Client: The surface my minibinder covers is a helix and its neighboring loops and strand, on a nucleotidyltransferase domain-containing protein from the Patescibacteria group.

The target is: MDQQTLLSDTPKNLIEKYRKVLKANNVAFDKMIVFGSFAKKTQHMASDLDVCVVSKEFGKDAFAEMIMLAKYAAQVDSLIEPHPYSPQDLADKWDPLAHEIRIHGIIIQ

My 91-residue starting design is: RKEKIKEIKKEVIEKVKEILEKLGYKRVLITEDDNFLTIAGERENDKGALKFAEKLKEEVDEILEEFAEDIEDVSMRVKKNYFILILKLIE

Predicted complex (target, then binder):
């Protein structure tokens, strides 16, 4: 029994649209990983869609990177919450969010 | 209609930026694209960060109510050490 959500489309379709927006704006990334409530199937009506965007170009200025990703996400669906990670930062065992992404994340390529 | 969007953006930027500075957000980034406006701020994650984040949300909500007829969609993230507001304005 699936919970009804406020997302404008399925998570898969939203990720596909988000990838297209990023590519159209020359944002280099390697992959996207859905995590959080949607990956664990604990989502409720108002749940954000948590998306880790992995790029070797990230990790230099996390704040600026997150802002850039968020403005493009809002063009697709305001409930998409992007999280920029470099491959190195995603491997950080002391980062609780990186740990959740590694354990529960669903890779969308 | 484009001139009205520019005036709304300018007014919202001024009001939100003033609040961010008052509440100790040291780094403010602003971007504009068509009918979208992004305002973000970063501050230190000190002992008072949560209370400042709560106050920021209250004041920004008041600003958004003032411009409610011009706003189509809002994405707002308010955390201890950063704030992101993205507005989609009615064209």
């Amino acid at each position: 029994m699936d919970q009804q959500t406020l997302l404008s489309d399925t998570p898969k379709n939203l990720i596909e649209k988000y990838r297209k927006v990023l590519k159209a704006n020359n944002v280099a990334f390697d992959k996207m990983i859905v995590f959080g409530s949607f990956a664990k199937k604990t989502q409720h009506m108002a749940s954000d869609l948590d998306v880790c965007v992995v790029s070797k170009e990230f990790g230099k200025d996390a704040f600026a990177e997150m802002i850039m990703l968020a403005k493009y996400a809002a063009q697709v669906d305001s409930l998409i919450e992007p999280h920029p990670y470099s491959p190195q930062d995603l491997a950080d065992k002391w980062d609780p969010l990186a740990h959740e992404i590694r354990i529960h994340g669903i890779i969308i390529q | 209609r484009k001139e009205k969007i520019k005036e709304i953006k300018k007014e919202v930027i001024e009001k939100v930026k003033e609040i961010l500075e008052k509440l100790g957000y040291k780094r403010v980034l602003i971007t504009e694209d068509d009918n979208f406006l992004t305002i973000a701020g970063e501050r230190e994650n000190d002992k008072g960060a949560l209370k400042f984040a709560e106050k920021l949300k209250e004041e920004v909500d008041e600003i958004l109510e003032e411009f409610a007829e011009d706003i189509e969609d809002v994405s707002m993230r308010v955390k201890k050490n950063y704030f992101i507001l993205i507005l989609k304005l009615i064209e």

Consultant: The binder meets that surface with its strands. All structures and binding effects we discuss are computed, not measured.

Client: The first step pairs L29I in strand 1 with S75T in strand 3. Binder Leu29 rests on target Phe63, while binder Ser75 touches target Ser78 and hydrogen-bonds to its backbone. Is affinity enhanced over the start?

Consultant: Yes, predicted affinity is enhanced, and both replacements stay. Ile29 reaches target Ile67 as well as Phe63. Thr75 loses the hydrogen bond, but binder Arg77 gains one to the backbone of target Ile80. Isoleucine's branching may fit the hydrophobic patch better, though neither replacement can be credited alone.

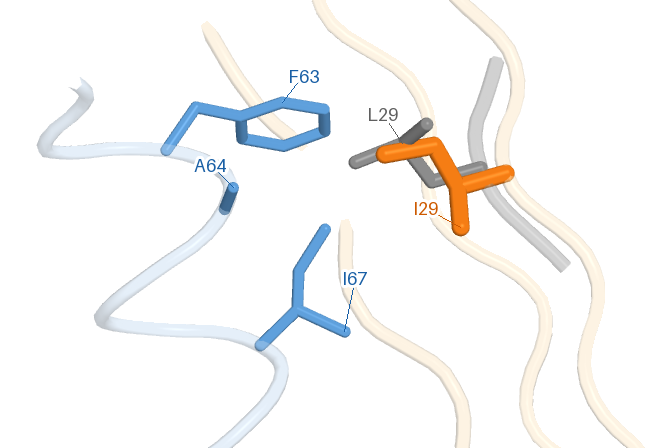
L29I beside target Phe63, Ala64 and Ile67, with the old side chain gray, the new one orange and target residues blue. Each close-up shows one of several predicted models, with close polar atoms joined by dashes; the discussion ignores those that don't recur across predictions.

Client: Binder Thr75 only grazes target Ala74 and Ser78. How does T75V change affinity?

Consultant: It probably leaves predicted affinity unchanged, so threonine stays. Valine sits against target Ser78 and resembles threonine in shape, which suggests the hydroxyl adds little here.

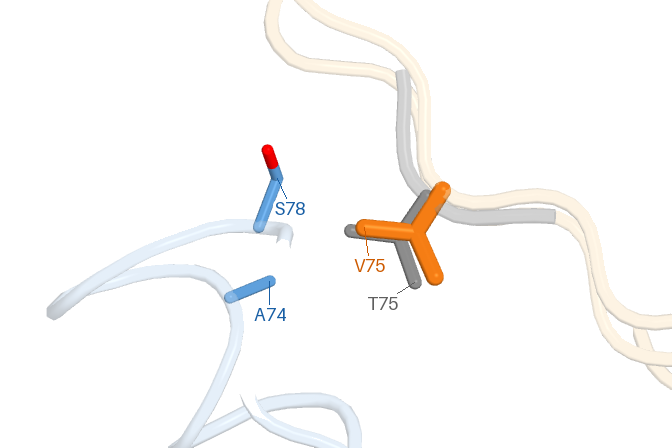
T75V with target Ala74 and Ser78.

Client: Binder Ala40, in strand 2, lies against target Phe63 and Ile67. Could A40L weaken the interaction?

Consultant: Yes, it is predicted to weaken it greatly, and is dropped. No reliable bound arrangement emerges. Leucine is hydrophobic like the patch, but may be too bulky to fit between strand and helix.

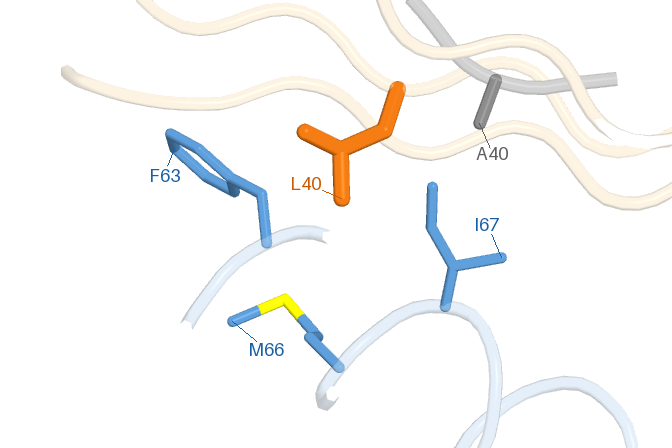
A40L with target Phe63, Met66 and Ile67.

Client: A40G removes the methyl group touching those same residues. Is affinity enhanced over the best design so far?

Consultant: Yes, modelled affinity is enhanced, and glycine is kept. Gly40 hardly touches the target, but binder Ile29 now reaches target Ala64, binder Thr38 meets target Lys71, and binder Ile84 meets target Ala70. Removing the side chain plausibly lets the surrounding sheet settle closer to the helix.

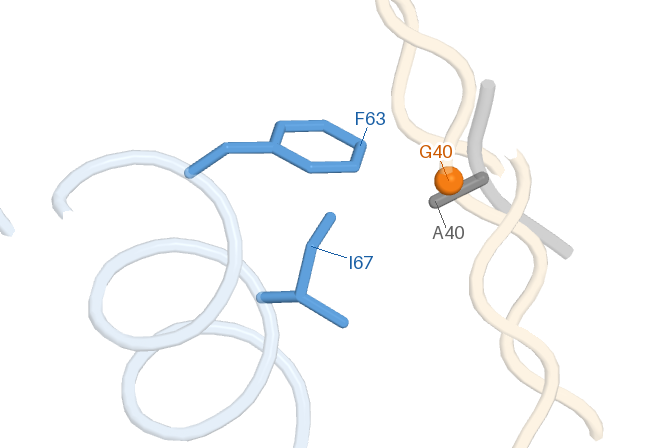
A40G with target Phe63 and Ile67.

Client: Binder Gly40 skims target Phe63 and Ile67, and binder Asp73, in strand 3, hydrogen-bonds to target Ser78. How do G40D and D73V together change affinity?

Consultant: They are predicted to lower it sharply, and neither is kept. The binder has no dependable placement. Aspartate may force bulk and charge into a tight hydrophobic spot, and valine's side chain cannot hydrogen-bond, but the effects cannot be separated.

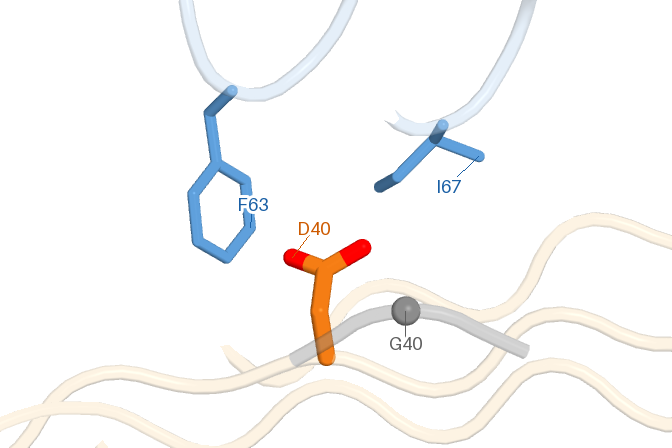
G40D with target Phe63 and Ile67.

Client: This step combines F36W and E42L in strand 2 with F83L in strand 4. Binder Phe36 covers target Ala74 and Gln75, binder Glu42 leans on target Phe63, and binder Phe83 brushes target Phe63 and Ile67. Could they weaken the interaction?

Consultant: Unlikely; they are expected to strengthen it, and all three carry forward. Each keeps the same partners. Elsewhere, binder Arg27 leaves target Phe63, binder Thr38 leaves target Lys71, and binder Asp73 loses its hydrogen bond. Tryptophan's broader ring may cover the helix better, and leucine may suit an aromatic neighbor better than glutamate does, but no replacement is isolated.

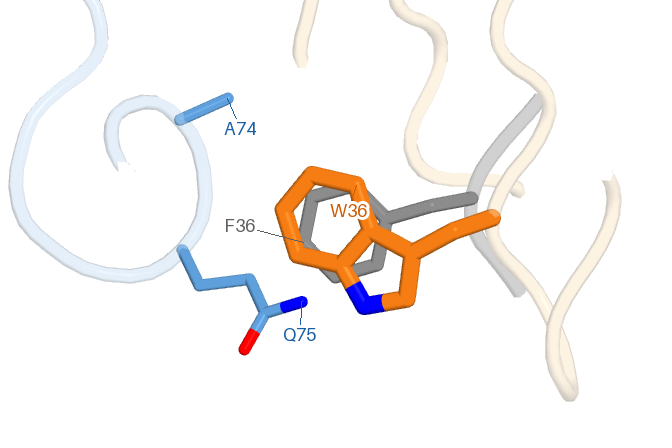
F36W with target Ala74 and Gln75.

Client: Binder Arg27, in strand 1, forms a salt bridge with target Asp61. Does R27L enhance affinity?

Consultant: No, predicted affinity is greatly diminished, so arginine stays. Leu27 finds no lasting partner. Binder Val28 and Ile84 pick up target Phe63 while binder Ile29 loses it. Ile84 also leaves target Ala70, and binder Arg77 loses its bridge to target Asp48. The charge pair at position 27 may therefore help align the whole sheet.

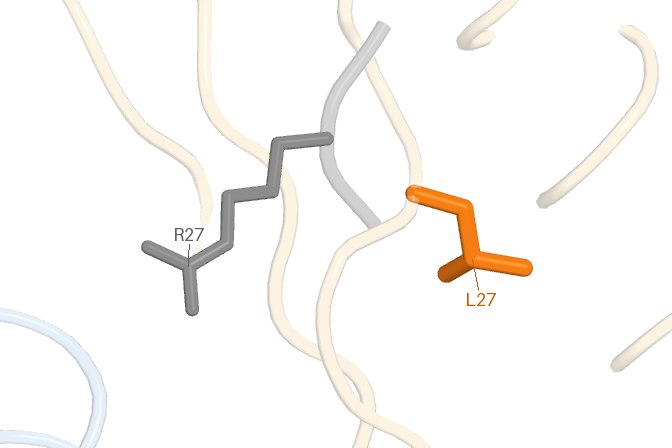
R27L, with the old binder overlaid on the new pose and no target residue close enough to draw.

Client: Binder Ile29 contacts target Phe63, Ala64 and Ile67. How does I29K change affinity?

Consultant: It probably lowers it, by the predictions, so isoleucine stays. Lys29 holds only target Ile67, and binder Tyr82 loses target Phe63, although binder Arg27 regains it. A flexible, charged chain seems a poorer cover for this patch than a branched hydrocarbon.

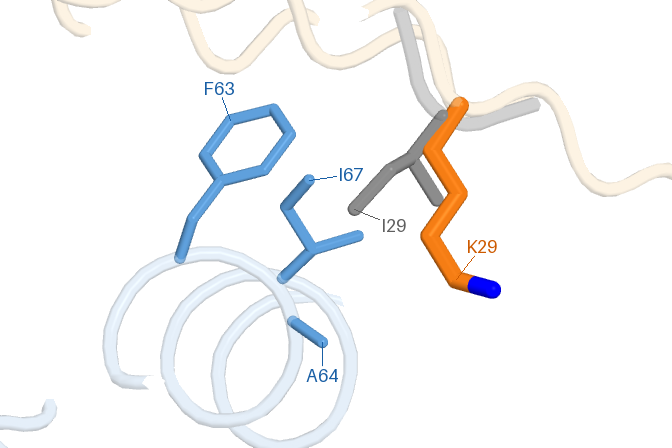
I29K with target Phe63, Ala64 and Ile67.

Client: Binder Asp34, in a loop, has no stable target contact, while binder Lys79, in strand 3, forms a salt bridge with target Glu81. Could D34P with K79R weaken the interaction?

Consultant: Unlikely; it is expected to stay similar, and neither is adopted. Arg79 bridges to target Asp48 as well as Glu81, and binder Asp33 pairs with target Lys71. Added salt bridges may barely repay the cost of taking charges away from water.

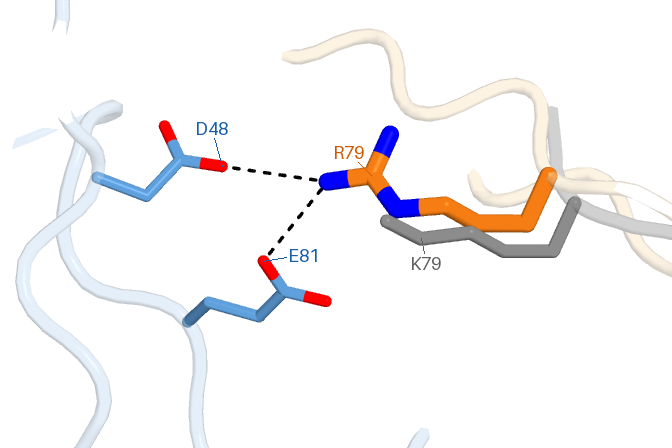
K79R with target Asp48 and Glu81.

Client: Binder Val12, in helix 1, has no regular target partner, and binder Thr31, in strand 1, just reaches target Lys71. Do V12I and T31I enhance affinity?

Consultant: No, computed affinity is comparable, and both are set aside. Ile12 stays out of contact, while Ile31 rests against target Lys71, apparently to little benefit.

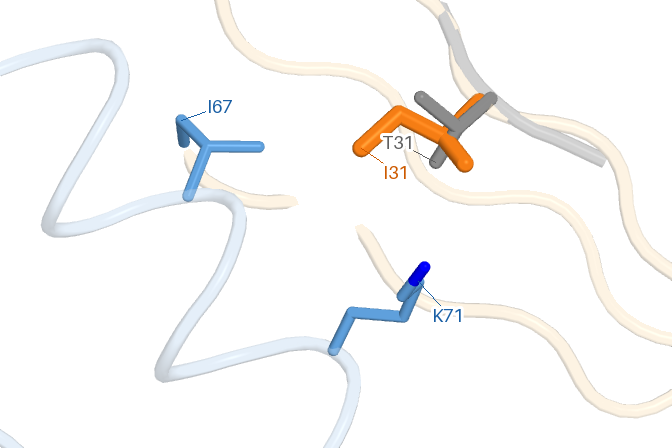
T31I with target Ile67 and Lys71.

Client: K17E in helix 1, V28I in strand 1 and L64V in helix 2 replace binder residues with no persistent target contact. How do they change affinity?

Consultant: They probably leave modelled affinity unchanged, and none is kept. Binder Arg27 regains target Phe63, but the new residues remain off the interface, which may explain the tie.

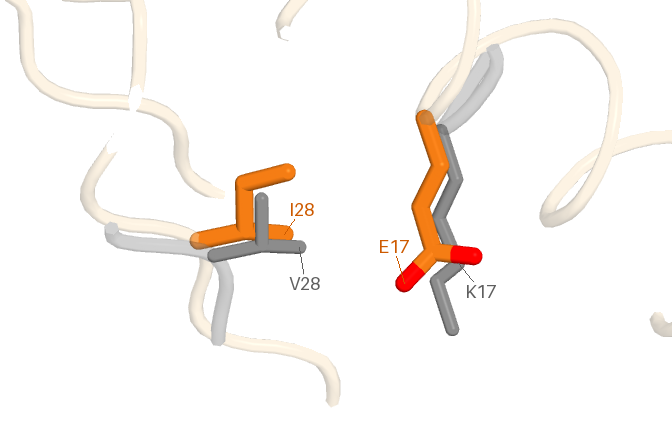
K17E and V28I, with no target residue near enough to show.

Client: Binder Glu62 in helix 2, Met76 in strand 3 and Lys80 in a loop also lack stable target contacts. Could E62K, M76L and K80L weaken the interaction?

Consultant: Unlikely; it is predicted to stay similar, so the best design so far stands. None engages the target, which is presumably why a set including a charge reversal is tolerated.

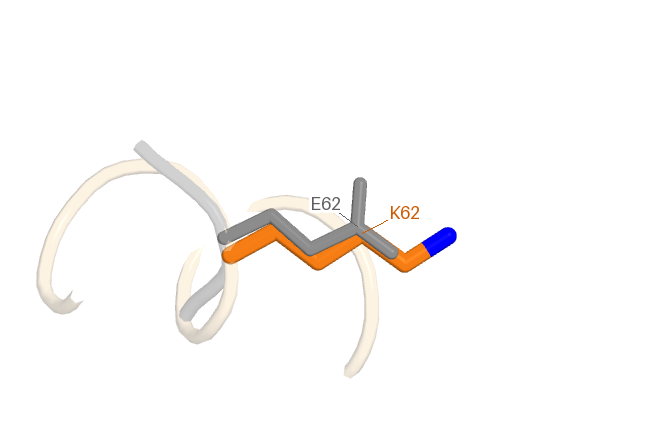
E62K, with no target residue within drawing range.

Client: Binder Leu50, in helix 2, has no lasting target contact, and binder Lys79 pairs with target Glu81. Does L50E with K79R enhance affinity?

Consultant: No, expected affinity is comparable, and neither carries forward. Glu50 finds no target partner. Arg79 again spans target Asp48 and Glu81, suggesting that lysine already does enough.

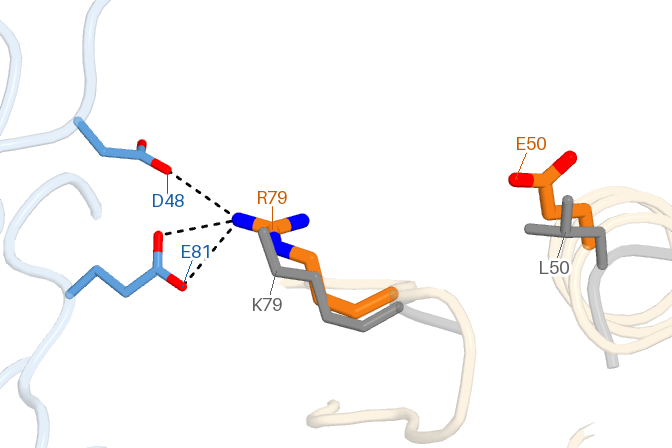
K79R and L50E with target Asp48 and Glu81.

Client: How does K79R change affinity alongside K17E and I30V? Binder Lys79 has that same bridge, while binder Lys17 in helix 1 and Ile30 in strand 1 sit off the interface.

Consultant: Predicted affinity is probably unchanged, so all three are left out. Glu17 and Val30 do not engage the target, and Arg79 reaches both target acids. The extra bridge appears reproducible but dispensable.

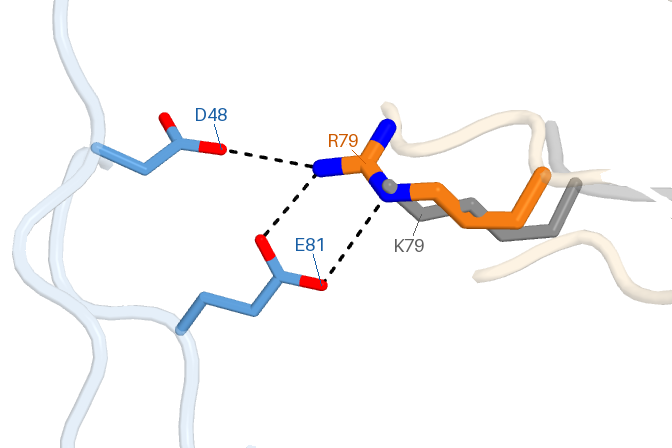
K79R beside target Asp48 and Glu81.

Client: Take R27M, D73F and R77I together. Binder Arg27 pairs with target Asp61, and binder Asp73 grazes target Ser78. Binder Arg77, in strand 3, bridges to target Asp48 and Glu81, lies against the latter, and hydrogen-bonds to the backbone of target Ser78 and Ile80. Could this step weaken the interaction?

Consultant: Yes, it is predicted to weaken it severely, and is discarded. No trustworthy complex emerges. Hydrophobic side chains cannot replace the arginines' salt bridges and hydrogen bonds, a likely cause, though each replacement's share is unknown.

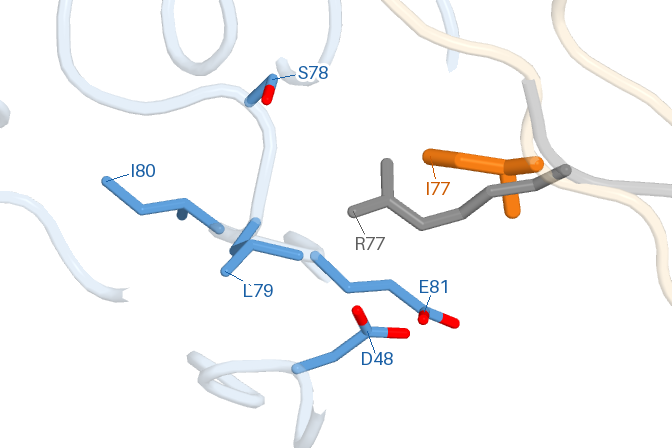
R77I with target Asp48, Ser78, Leu79, Ile80 and Glu81.

Client: Binder Ile13, in helix 1, makes no consistent target contact. Does I13V enhance affinity?

Consultant: No, computed affinity is comparable, so isoleucine stays. Val13 is also off the interface, where a small trim seems to matter little.

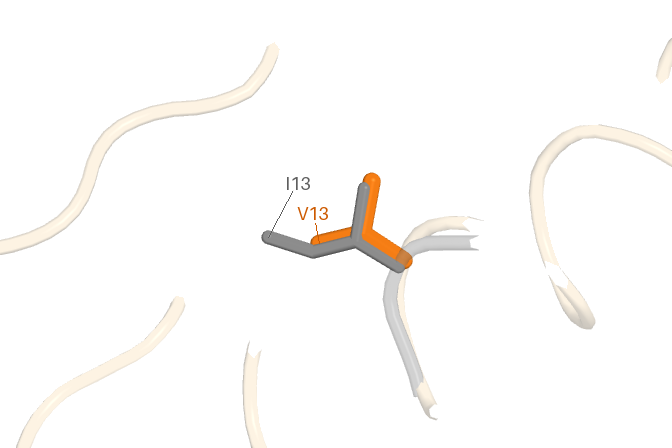
I13V, with no target residue close enough to appear.

Client: Which design comes out best overall?

Consultant: The one carrying L29I, F36W, A40G, E42L, S75T and F83L. It is predicted to bind far better than the start, with a confidently modelled interface.

Its sequence is: RKEKIKEIKKEVIEKVKEILEKLGYKRVIITEDDNWLTIGGLRENDKGALKFAEKLKEEVDEILEEFAEDIEDVTMRVKKNYLILILKLIE

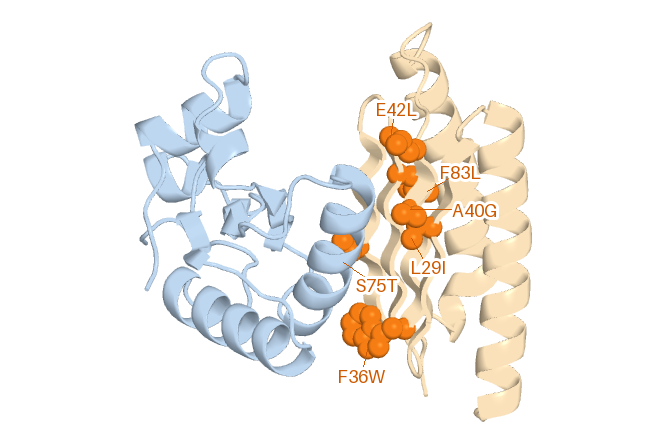
The whole final complex, with the target pale blue, the binder pale orange and side chains that differ from the start as orange spheres.

Client: What does this target want from a binder?

Consultant: The predictions favor a close hydrophobic fit along the target helix. Binder Ile29, Leu42 and Tyr82 surround target Phe63, binder Ile84 and Ile86 together cover target Met66, Ile67, Ala70 and Ala74, and aromatic binder Trp36 lies over target Ala74 and Gln75. Binder position 40 does best as glycine, apparently leaving room for its neighbors to pack.

They also favor positive charges at both ends: binder Arg27 for target Asp61, and binder Arg77 for target Asp48, Glu81 and the nearby backbone, with lysine or arginine at binder position 79. They disfavor bulk at binder position 40, lysine at 29, and trading the anchoring arginines for hydrophobic residues. Extra salt bridges and replacements away from the interface bring no clear predicted gain.